Editing a nanobody against a stress-response A/B barrel protein

The target is a stress-response A/B barrel domain-containing protein from Pseudomonadota.

Target sequence: MIRHVVLIRFRSDMSEAQISAIFNELHELEGRLPGLRAITSGRSKSPEKMERGYMHGFVADFDDWDALQAYQDDLQHQNVGAKLVASAESGKEGILCFDIEVIDRAD

Starting nanobody, numbered sequentially rather than by an antibody scheme: EVQLVESGGGLVQTGGSLRLSCTASGSISIFDFMGWYRQVPGTQYELVAGINSLGGTIYEDSVKGRFTISRDNAKNTLYLQMNSLKPEDTGMYYCAGFDASEFSLSWGQGTQVTVSS

Here is the predicted structure of the unmutated complex.
Amino acid sequence: MIRHVVLIRFRSDMSEAQISAIFNELHELEGRLPGLRAITSGRSKSPEKMERGYMHGFVADFDDWDALQAYQDDLQHQNVGAKLVASAESGKEGILCFDIEVIDRAD
Amino acid sequence: EVQLVESGGGLVQTGGSLRLSCTASGSISIFDFMGWYRQVPGTQYELVAGINSLGGTIYEDSVKGRFTISRDNAKNTLYLQMNSLKPEDTGMYYCAGFDASEFSLSWGQGTQVTVSS
Repeated sequence: MIRHVVLIRFRSDMSEAQISAIFNELHELEGRLPGLRAITSGRSKSPEKMERGYMHGFVADFDDWDALQAYQDDLQHQNVGAKLVASAESGKEGILCFDIEVIDRAD
Repeated sequence: EVQLVESGGGLVQTGGSLRLSCTASGSISIFDFMGWYRQVPGTQYELVAGINSLGGTIYEDSVKGRFTISRDNAKNTLYLQMNSLKPEDTGMYYCAGFDASEFSLSWGQGTQVTVSS
């Protein structure tokens, strides 16, 4: 399984409603893209307060790297990606992207 | 670094047509997604029409059936055919290209479209 983690520093003129609308567009990909398992999104409520300004984020889980590639090639996702860069403080510098291959752990 | 230059804006009567062009200084094949955007008051840009490298298209609901986006990779040009224009279509129109590998947007300088009643 591939876990795609994205943390965003949105511009200060972005409201929570505008940010929520962007995440809602992202959630519309669920059930449409083959191999996309789930998307979760939100604002940090961490009591540790170590966000370094990256107060919002989402996690997308994929079956494999091919599913992640199909997501990257998707028109709807590409539109949201452009919107994220336009809405981020300092453009791409306000976006952290972190992809891990999740090892199945007996639990 | 690819530069984008818009042209084709102007003054037109309600019901008229315009064709916007966005010419790149280099290959537009570097862009995974290109779009025409209209500036909303403040700092927000609204997508009017978008096209990806696979030829998929997306349109704002208010322009569906009236506007057509296309790209010509050989000419490094993005187009917006605007038909049945309405006064609410008035605005500054910007071309943008999104390079997903760089998480970057390249913007043009804009072209004014004014639709008189």

Every structure and outcome here is a computed prediction, and none has been measured in the laboratory.

Step 1. The edit is alanine 100 to valine in the binder's CDR3 loop, where the alanine makes no lasting target contact. It is predicted to be helpful, and the variant becomes the parent, the design that further edits are made on and compared with. Val100 only grazes target Gln72 and Gln78, but binder Phe98 now also reaches target Val85, so the branched side chain may act by settling the loop.

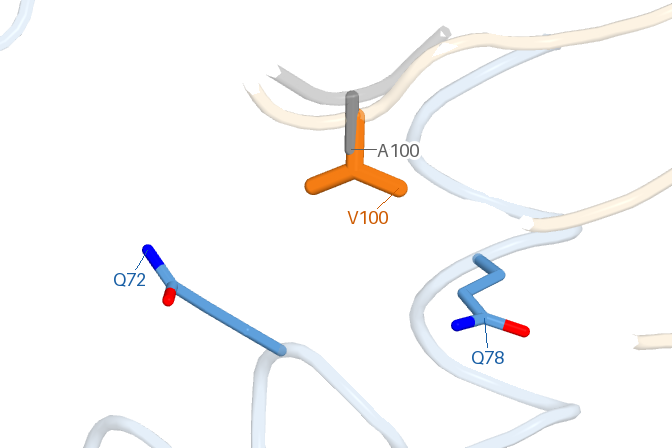
Alanine 100 to valine, with the old side chain in gray, the new one in orange, and target Gln72 and Gln78 in blue. Only one of the repeated predictions is pictured each time, with dashes for its possible hydrogen bonds; the description keeps to bonds found in a majority of the models.

Step 2. In CDR2, isoleucine 58 to leucine alters a residue resting against target Leu75. Predicted binding is essentially unchanged, and the parent stays. Leu58 keeps that contact and adds target Asn79, which suggests that either aliphatic shape covers this spot adequately.

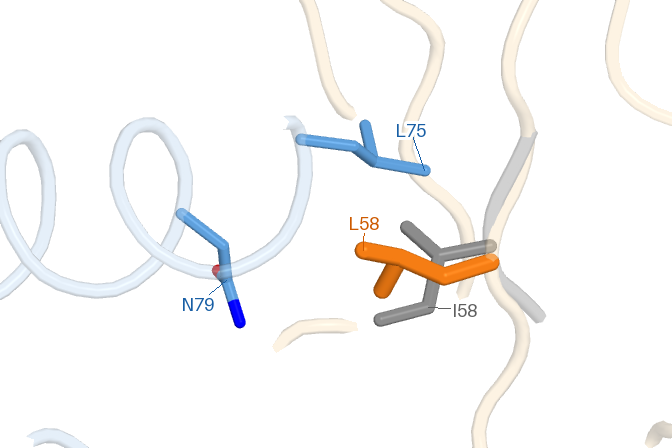
Isoleucine 58 to leucine, beside target Leu75 and Asn79.

Step 3. Two CDR3 edits come together, glutamate 102 to glycine and serine 104 to alanine. Glu102 forms a salt bridge and a backbone hydrogen bond with target Lys92, while Ser104 has no regular partner on the target. The pair is computed to be strongly unfavorable and is dropped. The binder shifts, leaving Gly102 skimming target Gly81, Ala82 and Val85. Binder Asp99 takes over the salt bridge and Leu47 meets target Asn79, but binder Phe98 and Leu105 lose part of their hold on the target helix. Glycine may loosen the loop, although the two edits cannot be separated.

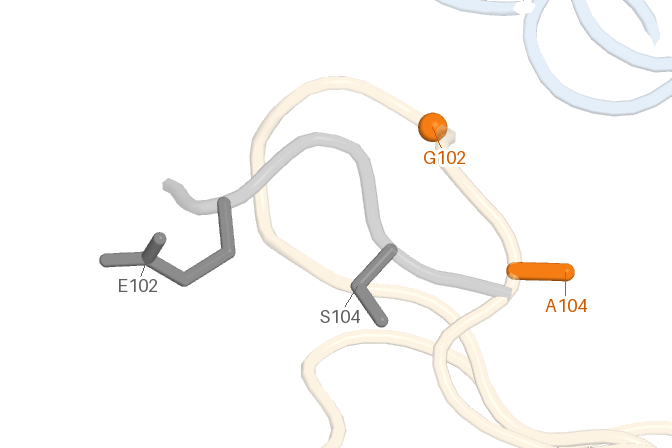
Glutamate 102 to glycine and serine 104 to alanine, with the parent overlaid on the new pose.

Step 4. Phenylalanine 103 to methionine replaces a CDR3 ring that lies against target Lys92 and Cys97. The edit is predicted to be harmless but brings no gain, so it is not kept. Met103 contacts target Ile95 instead, apparently trading one nonpolar contact patch for another of similar worth.

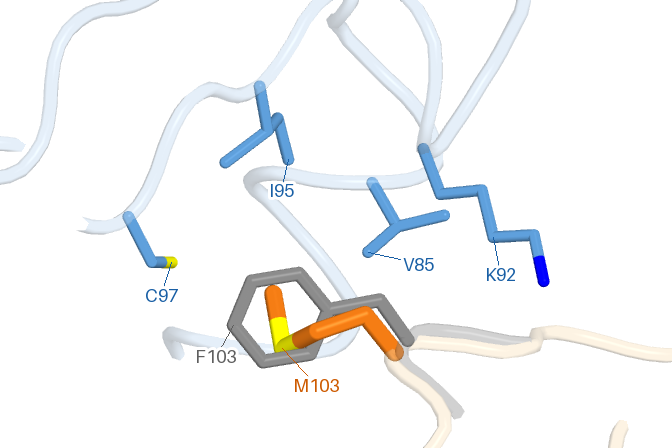
Phenylalanine 103 to methionine, with target Val85, Lys92, Ile95 and Cys97.

Step 5. This step combines glycine 56 to serine in CDR2 with phenylalanine 98 to leucine in CDR3. Gly56 just brushes target Leu75, while Phe98 covers Gly81, Ala82 and Val85 on the target helix. The combination is expected to reduce affinity and is set aside. Ser56 sits more firmly on Leu75, but Leu98 misses Gly81, and binder Glu102 loses its backbone hydrogen bond to target Lys92. A flat ring plausibly suits the bare stretch of helix at a glycine, though the serine may share the blame.

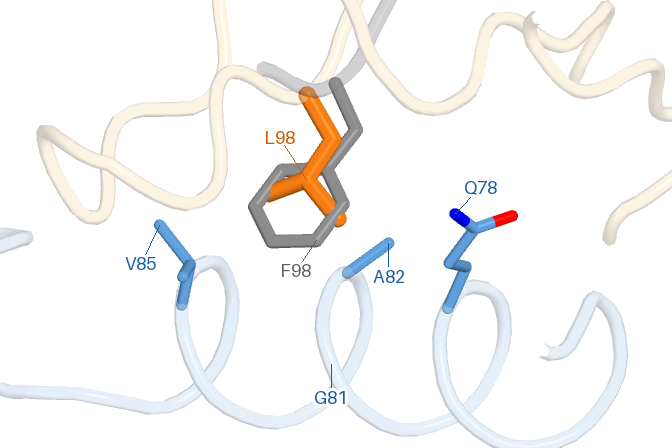
Phenylalanine 98 to leucine, facing target Gln78, Gly81, Ala82 and Val85.

Step 6. Phenylalanine 98 to methionine changes only the ring over target Gly81, Ala82 and Val85. Predicted binding is reduced, and the parent is retained. Met98 holds the first two contacts but lets go of Val85, and the backbone hydrogen bond from binder Glu102 again disappears. A flexible chain probably cannot cover the surface as the ring does.

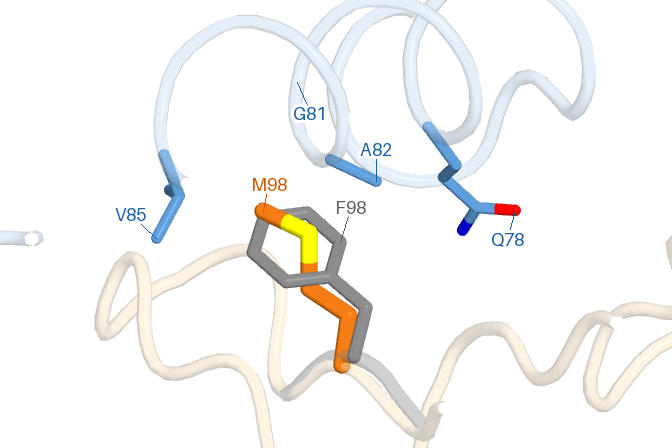
Phenylalanine 98 to methionine, near target Gly81, Ala82 and Val85.

Step 7. Phenylalanine 98 to threonine puts a short, polar residue in place of that same helix-covering ring. This is predicted to be harmful and is discarded. Thr98 reaches only target Ala82, binder Leu105 loses its own contact with that alanine, and binder Glu102 loses its backbone hydrogen bond. Threonine seems too small to span the patch.

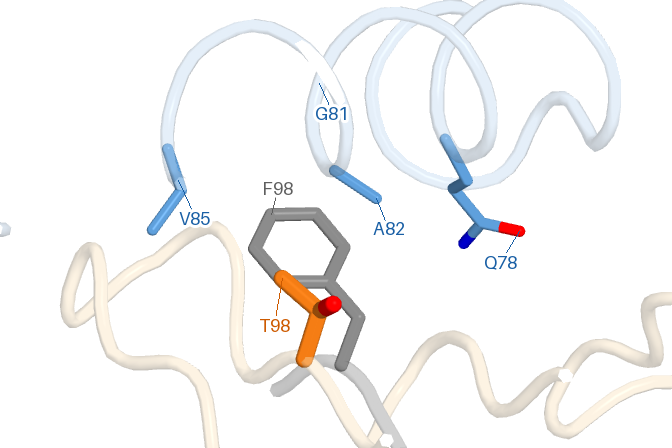
Phenylalanine 98 to threonine, near target Gly81, Ala82 and Val85.

Step 8. In CDR1, phenylalanine 33 to leucine alters a side chain nestled against target Leu75, Gln78 and Asn79. The edit is computed to be unfavorable, so Phe33 stays. Leu33 no longer reaches Leu75. Binder Phe98 and Val100 close in on target Gln78, but CDR3 gives up contacts with target Lys92 and Ala82. The larger ring likely both shields Leu75 from water and helps seat the binder.

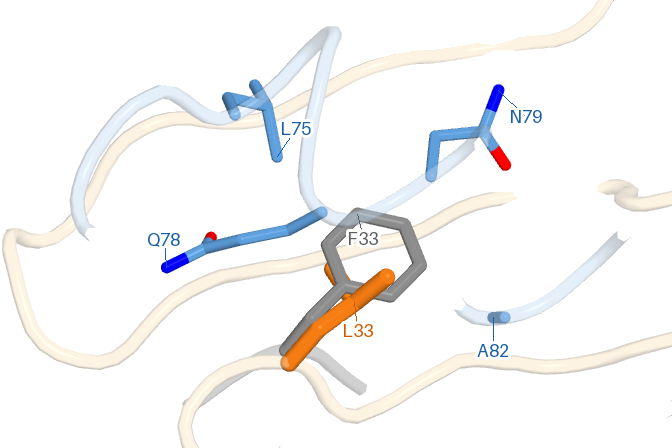
Phenylalanine 33 to leucine, among target Leu75, Gln78, Asn79 and Ala82.

Step 9. Glycine 56 to serine is now paired with phenylalanine 98 to proline. In the parent, Gly56 lightly touches target Leu75 and Phe98 spans target Gly81, Ala82 and Val85. Predicted binding is greatly reduced, and neither edit is kept. The variant cannot be placed reliably on the target, so its contacts are unknown. Proline removes the ring and constrains the backbone, making it the likelier cause, though it is not tested alone.

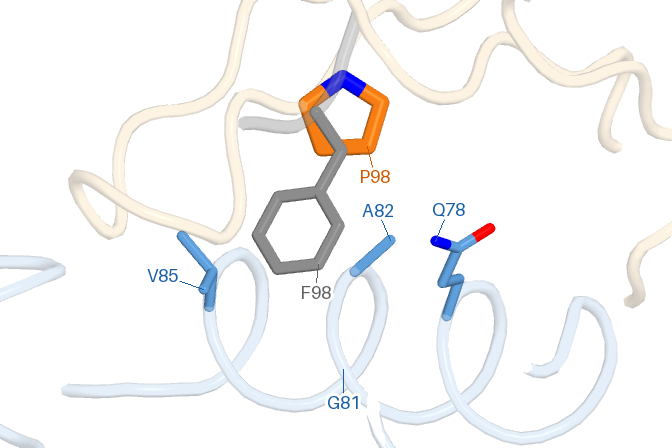
Phenylalanine 98 to proline, with target Gln78, Gly81, Ala82 and Val85.

Step 10. Glutamate 102 to tryptophan replaces the binder residue that is salt-bridged and hydrogen-bonded to target Lys92. It is predicted to be harmless, with no gain to displace the parent. Trp102 makes only glancing contact with Lys92, and binder Phe103 leaves that lysine, while binder Leu105 picks up target Val85. The salt bridge thus looks dispensable, and its loss alone probably does not explain step 3.

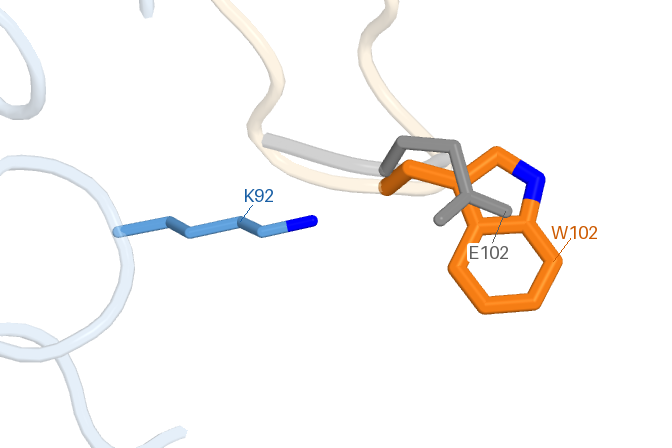
Glutamate 102 to tryptophan, next to target Lys92.

Step 11. The edits are aspartate 32 to glutamate in CDR1 and asparagine 52 to histidine in CDR2. Asp32 is at the edge of contact with target Gln78, while Asn52 hydrogen-bonds to that glutamine and leans on target Leu75. Together the edits are expected to reduce affinity sharply, and both are dropped. No dependable binding mode emerges. The bulkier histidine may spoil the hydrogen bond, but an effect of Glu32 cannot be excluded.

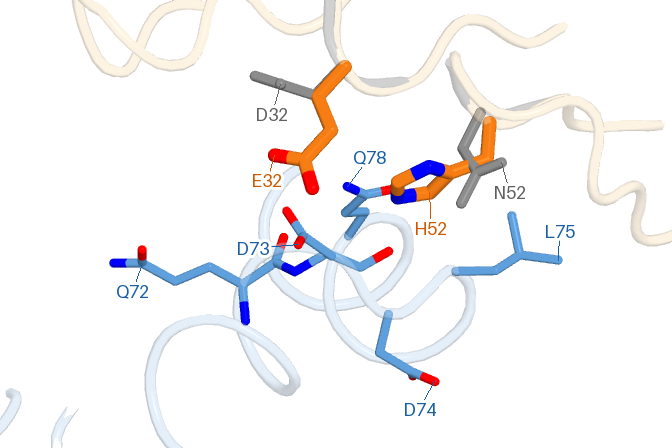
Asparagine 52 to histidine and aspartate 32 to glutamate, overlaid on the parent's pose near target Gln72, Asp73, Asp74, Leu75 and Gln78.

Step 12. Isoleucine 58 to phenylalanine comes with phenylalanine 103 to tyrosine. Ile58 contacts target Leu75, and Phe103 contacts target Lys92 and Cys97. The result is computed to be highly unfavorable, and the parent stands. Phe58 scarcely meets Leu75 and Tyr103 only skims target Val85, Lys92 and Cys97, although binder Leu47 gains target Asn79. Both replacements are larger yet touch less, so either may fit its site poorly.

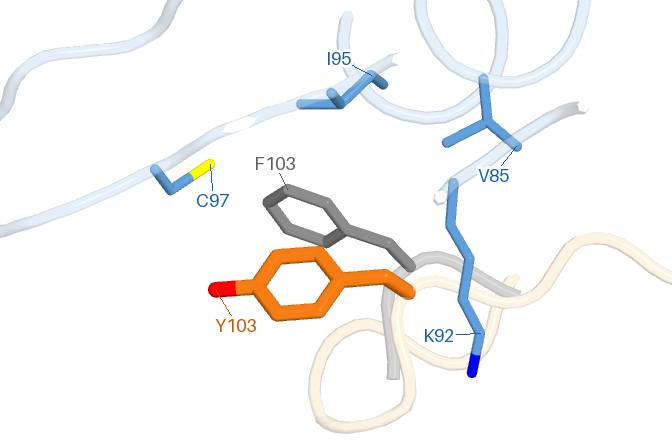
Phenylalanine 103 to tyrosine, with target Val85, Lys92, Ile95 and Cys97.

Step 13. Leucine 105 to tyrosine changes a CDR3 residue seated on target Ala82 and Ala86. It is predicted to be very harmful and is not adopted. The modelled complex is too uncertain to read contacts from. One possibility is that the two small alanines bring the helix too close to leave room for tyrosine's long, polar-tipped side chain.

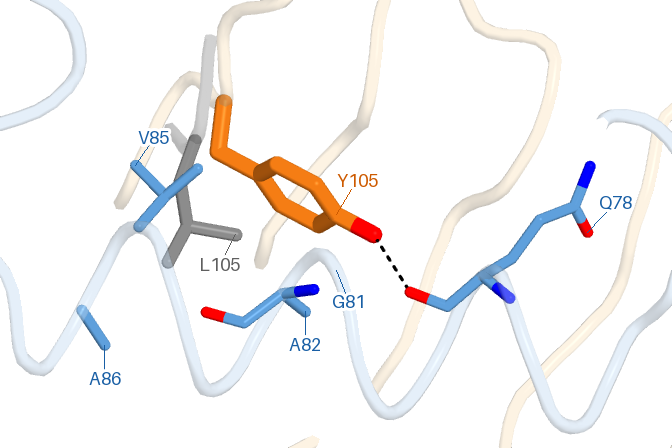
Leucine 105 to tyrosine, alongside target Ala82, Val85 and Ala86.

Step 14. Asparagine 52 to serine shortens the binder side chain that touches target Leu75 and hydrogen-bonds to target Gln78. Predicted binding is reduced by a wide margin, so Asn52 remains. The variant has no trustworthy placement on the target. Serine can also form hydrogen bonds, so the reach and geometry of the amide probably matter more than polarity alone.

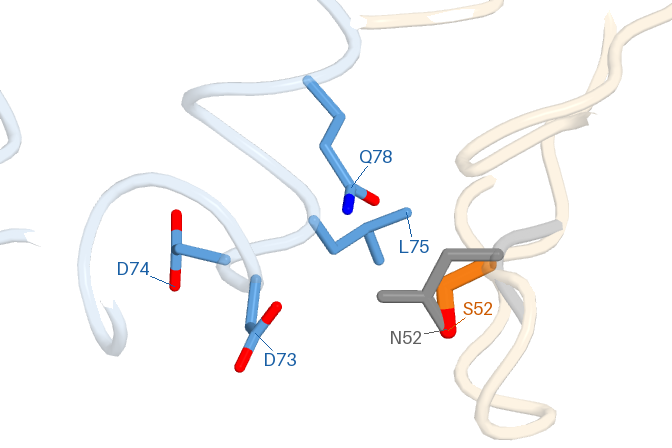
Asparagine 52 to serine, overlaid on the parent's pose near target Asp73, Asp74, Leu75 and Gln78.

Step 15. Phenylalanine 98 to tryptophan enlarges the binder ring lying across target Gly81, Ala82 and Val85. The edit is expected to reduce affinity greatly and is left behind. Trp98 keeps Ala82 and Val85 but loses Gly81, and binder Leu47 comes against target Asn79. Being aromatic seems insufficient here, perhaps because the wider indole cannot lie as close to the helix.

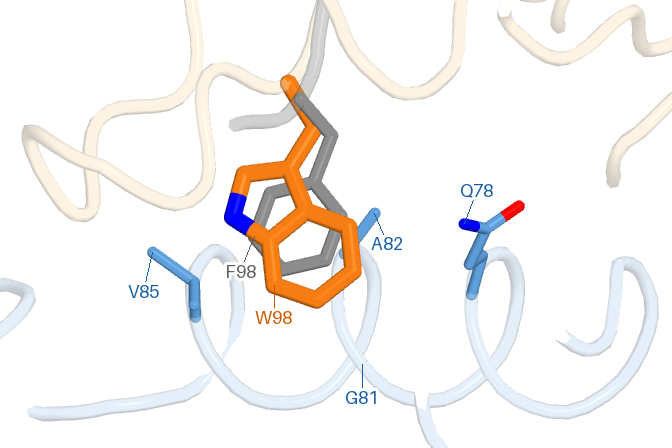
Phenylalanine 98 to tryptophan, facing target Gly81, Ala82 and Val85.

Step 16. Asparagine 52 to arginine brings a long, charged side chain to the position that engages target Leu75 and Gln78. This is computed to be strongly unfavorable and is not kept. The binder adopts a different pose, in which Arg52 forms a salt bridge with target Glu89 but presses against the like-charged target Arg11. The move suggests that arginine does not fit the original site.

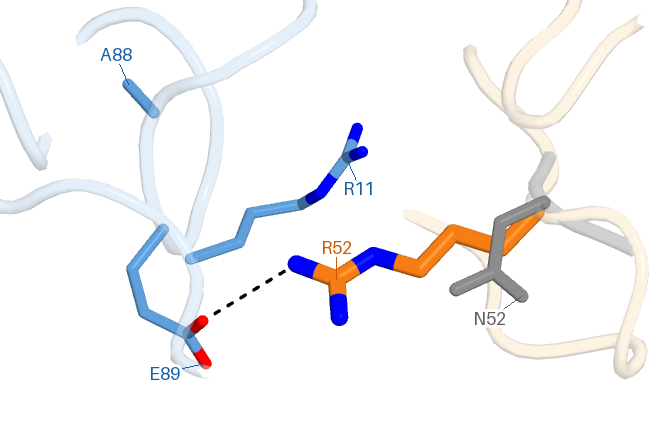
Asparagine 52 to arginine, with the parent overlaid on the new pose near target Arg11, Ala88 and Glu89.

Step 17. Aspartate 32 to tryptophan and glycine 56 to aspartate alter binder residues in faint contact with target Gln78 and Leu75, respectively. The pair is predicted to be severely harmful, and the parent carries on. With no reliable complex, contacts cannot explain the result. Bulk at position 32 or a charge beside the nonpolar Leu75 could each be responsible.

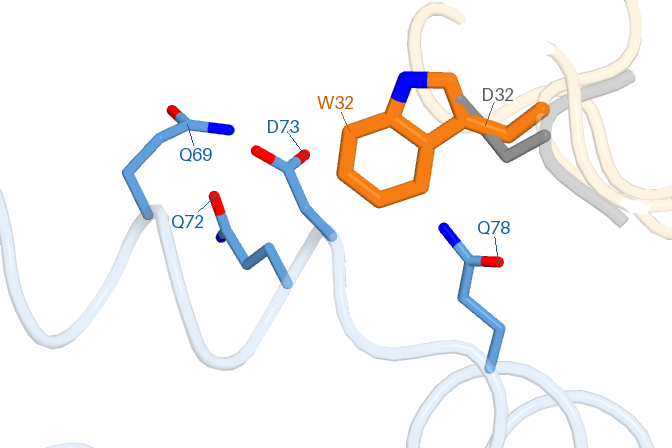
Aspartate 32 to tryptophan, near target Gln69, Gln72, Asp73 and Gln78.

Step 18. Phenylalanine 103 to leucine replaces the binder ring against target Lys92 and Cys97. Predicted binding is improved, and this variant becomes the parent. Leu103 tucks among target Val85, Lys92 and Ile95, while binder Glu102 loses its backbone hydrogen bond. A compact, branched side chain appears to fit this largely nonpolar site better than a ring or the unbranched methionine.

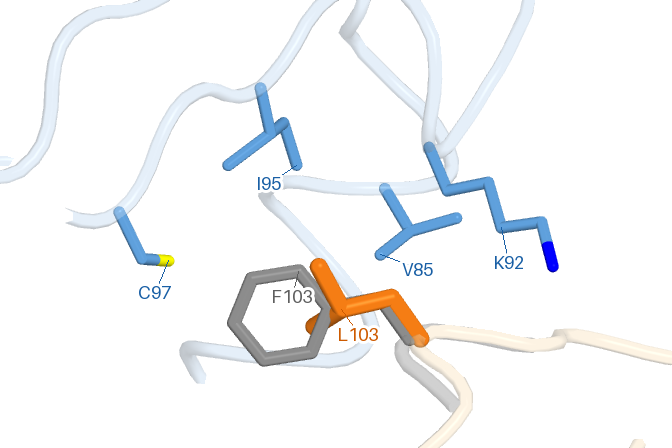
Phenylalanine 103 to leucine, with target Val85, Lys92, Ile95 and Cys97.

Step 19. Aspartate 99 to arginine and serine 101 to tryptophan change two CDR3 residues with no persistent target contact. The pair is expected to enhance affinity, and both edits are kept. Trp101 lies against target Leu68, Gln69 and Gln72, while binder Val100 firms up against Gln72 and binder Phe98 gains target Gln78. The indole's added coverage is a plausible reason. Arg99 still has no steady target partner, but an indirect contribution cannot be ruled out.

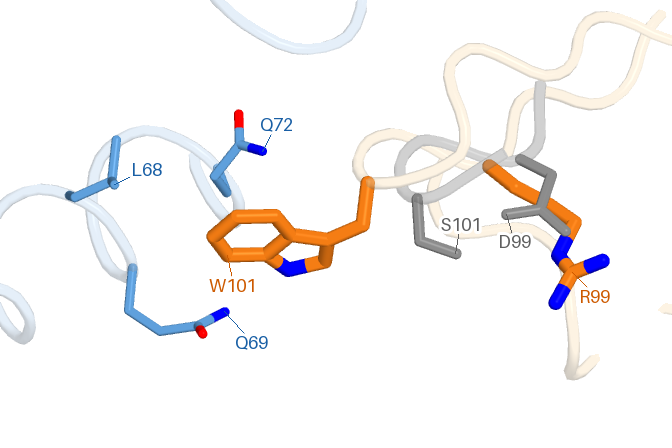
Serine 101 to tryptophan and aspartate 99 to arginine, with target Leu68, Gln69 and Gln72.

The best design carries Arg99, Val100, Trp101 and Leu103, all in CDR3. Its predicted binding is greatly improved over the starting nanobody, and its interface is modelled with confidence.

Final sequence: EVQLVESGGGLVQTGGSLRLSCTASGSISIFDFMGWYRQVPGTQYELVAGINSLGGTIYEDSVKGRFTISRDNAKNTLYLQMNSLKPEDTGMYYCAGFRVWELSLSWGQGTQVTVSS

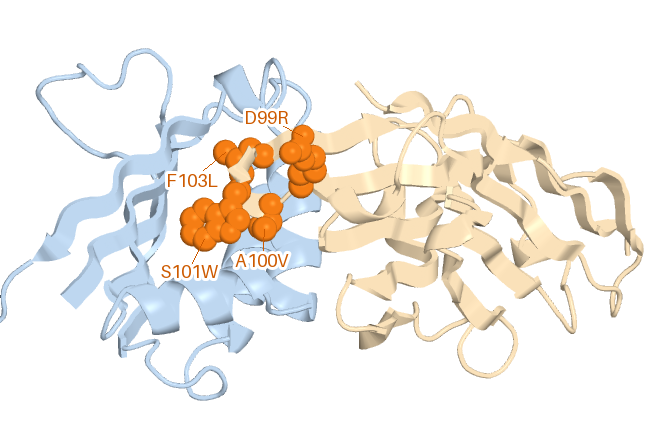
The final complex, with the target in pale blue, the binder in pale orange, and the side chains that differ from the start as orange spheres.

Against this target, the predictions favor closely fitted, mostly nonpolar side chains along the helical surface from Leu68 to Ala86. Around target Leu75 and Gln78, they favor the binder's Phe33 ring, the hydrogen-bonding amide of Asn52, and isoleucine or leucine at position 58. Over target Gly81, Ala82, Val85 and Ala86, they favor binder Phe98 and Leu105. They also favor leucine at binder position 103, facing target Val85 and Ile95, and valine at 100, facing target Gln72. Binder Trp101, tested only together with Arg99, extends the interface to target Leu68 and Gln69.

The predictions argue against replacing binder Asn52 or Phe98 with either smaller or larger residues, shrinking Phe33, or putting tyrosine at 105. Glycine at 102, phenylalanine at 58, tyrosine at 103 and the edits at 32 and 56 deserve caution, although each appears only in a pair. The salt bridge to target Lys92 seems optional, so the modelled binding appears to depend more on shape than on charge pairing.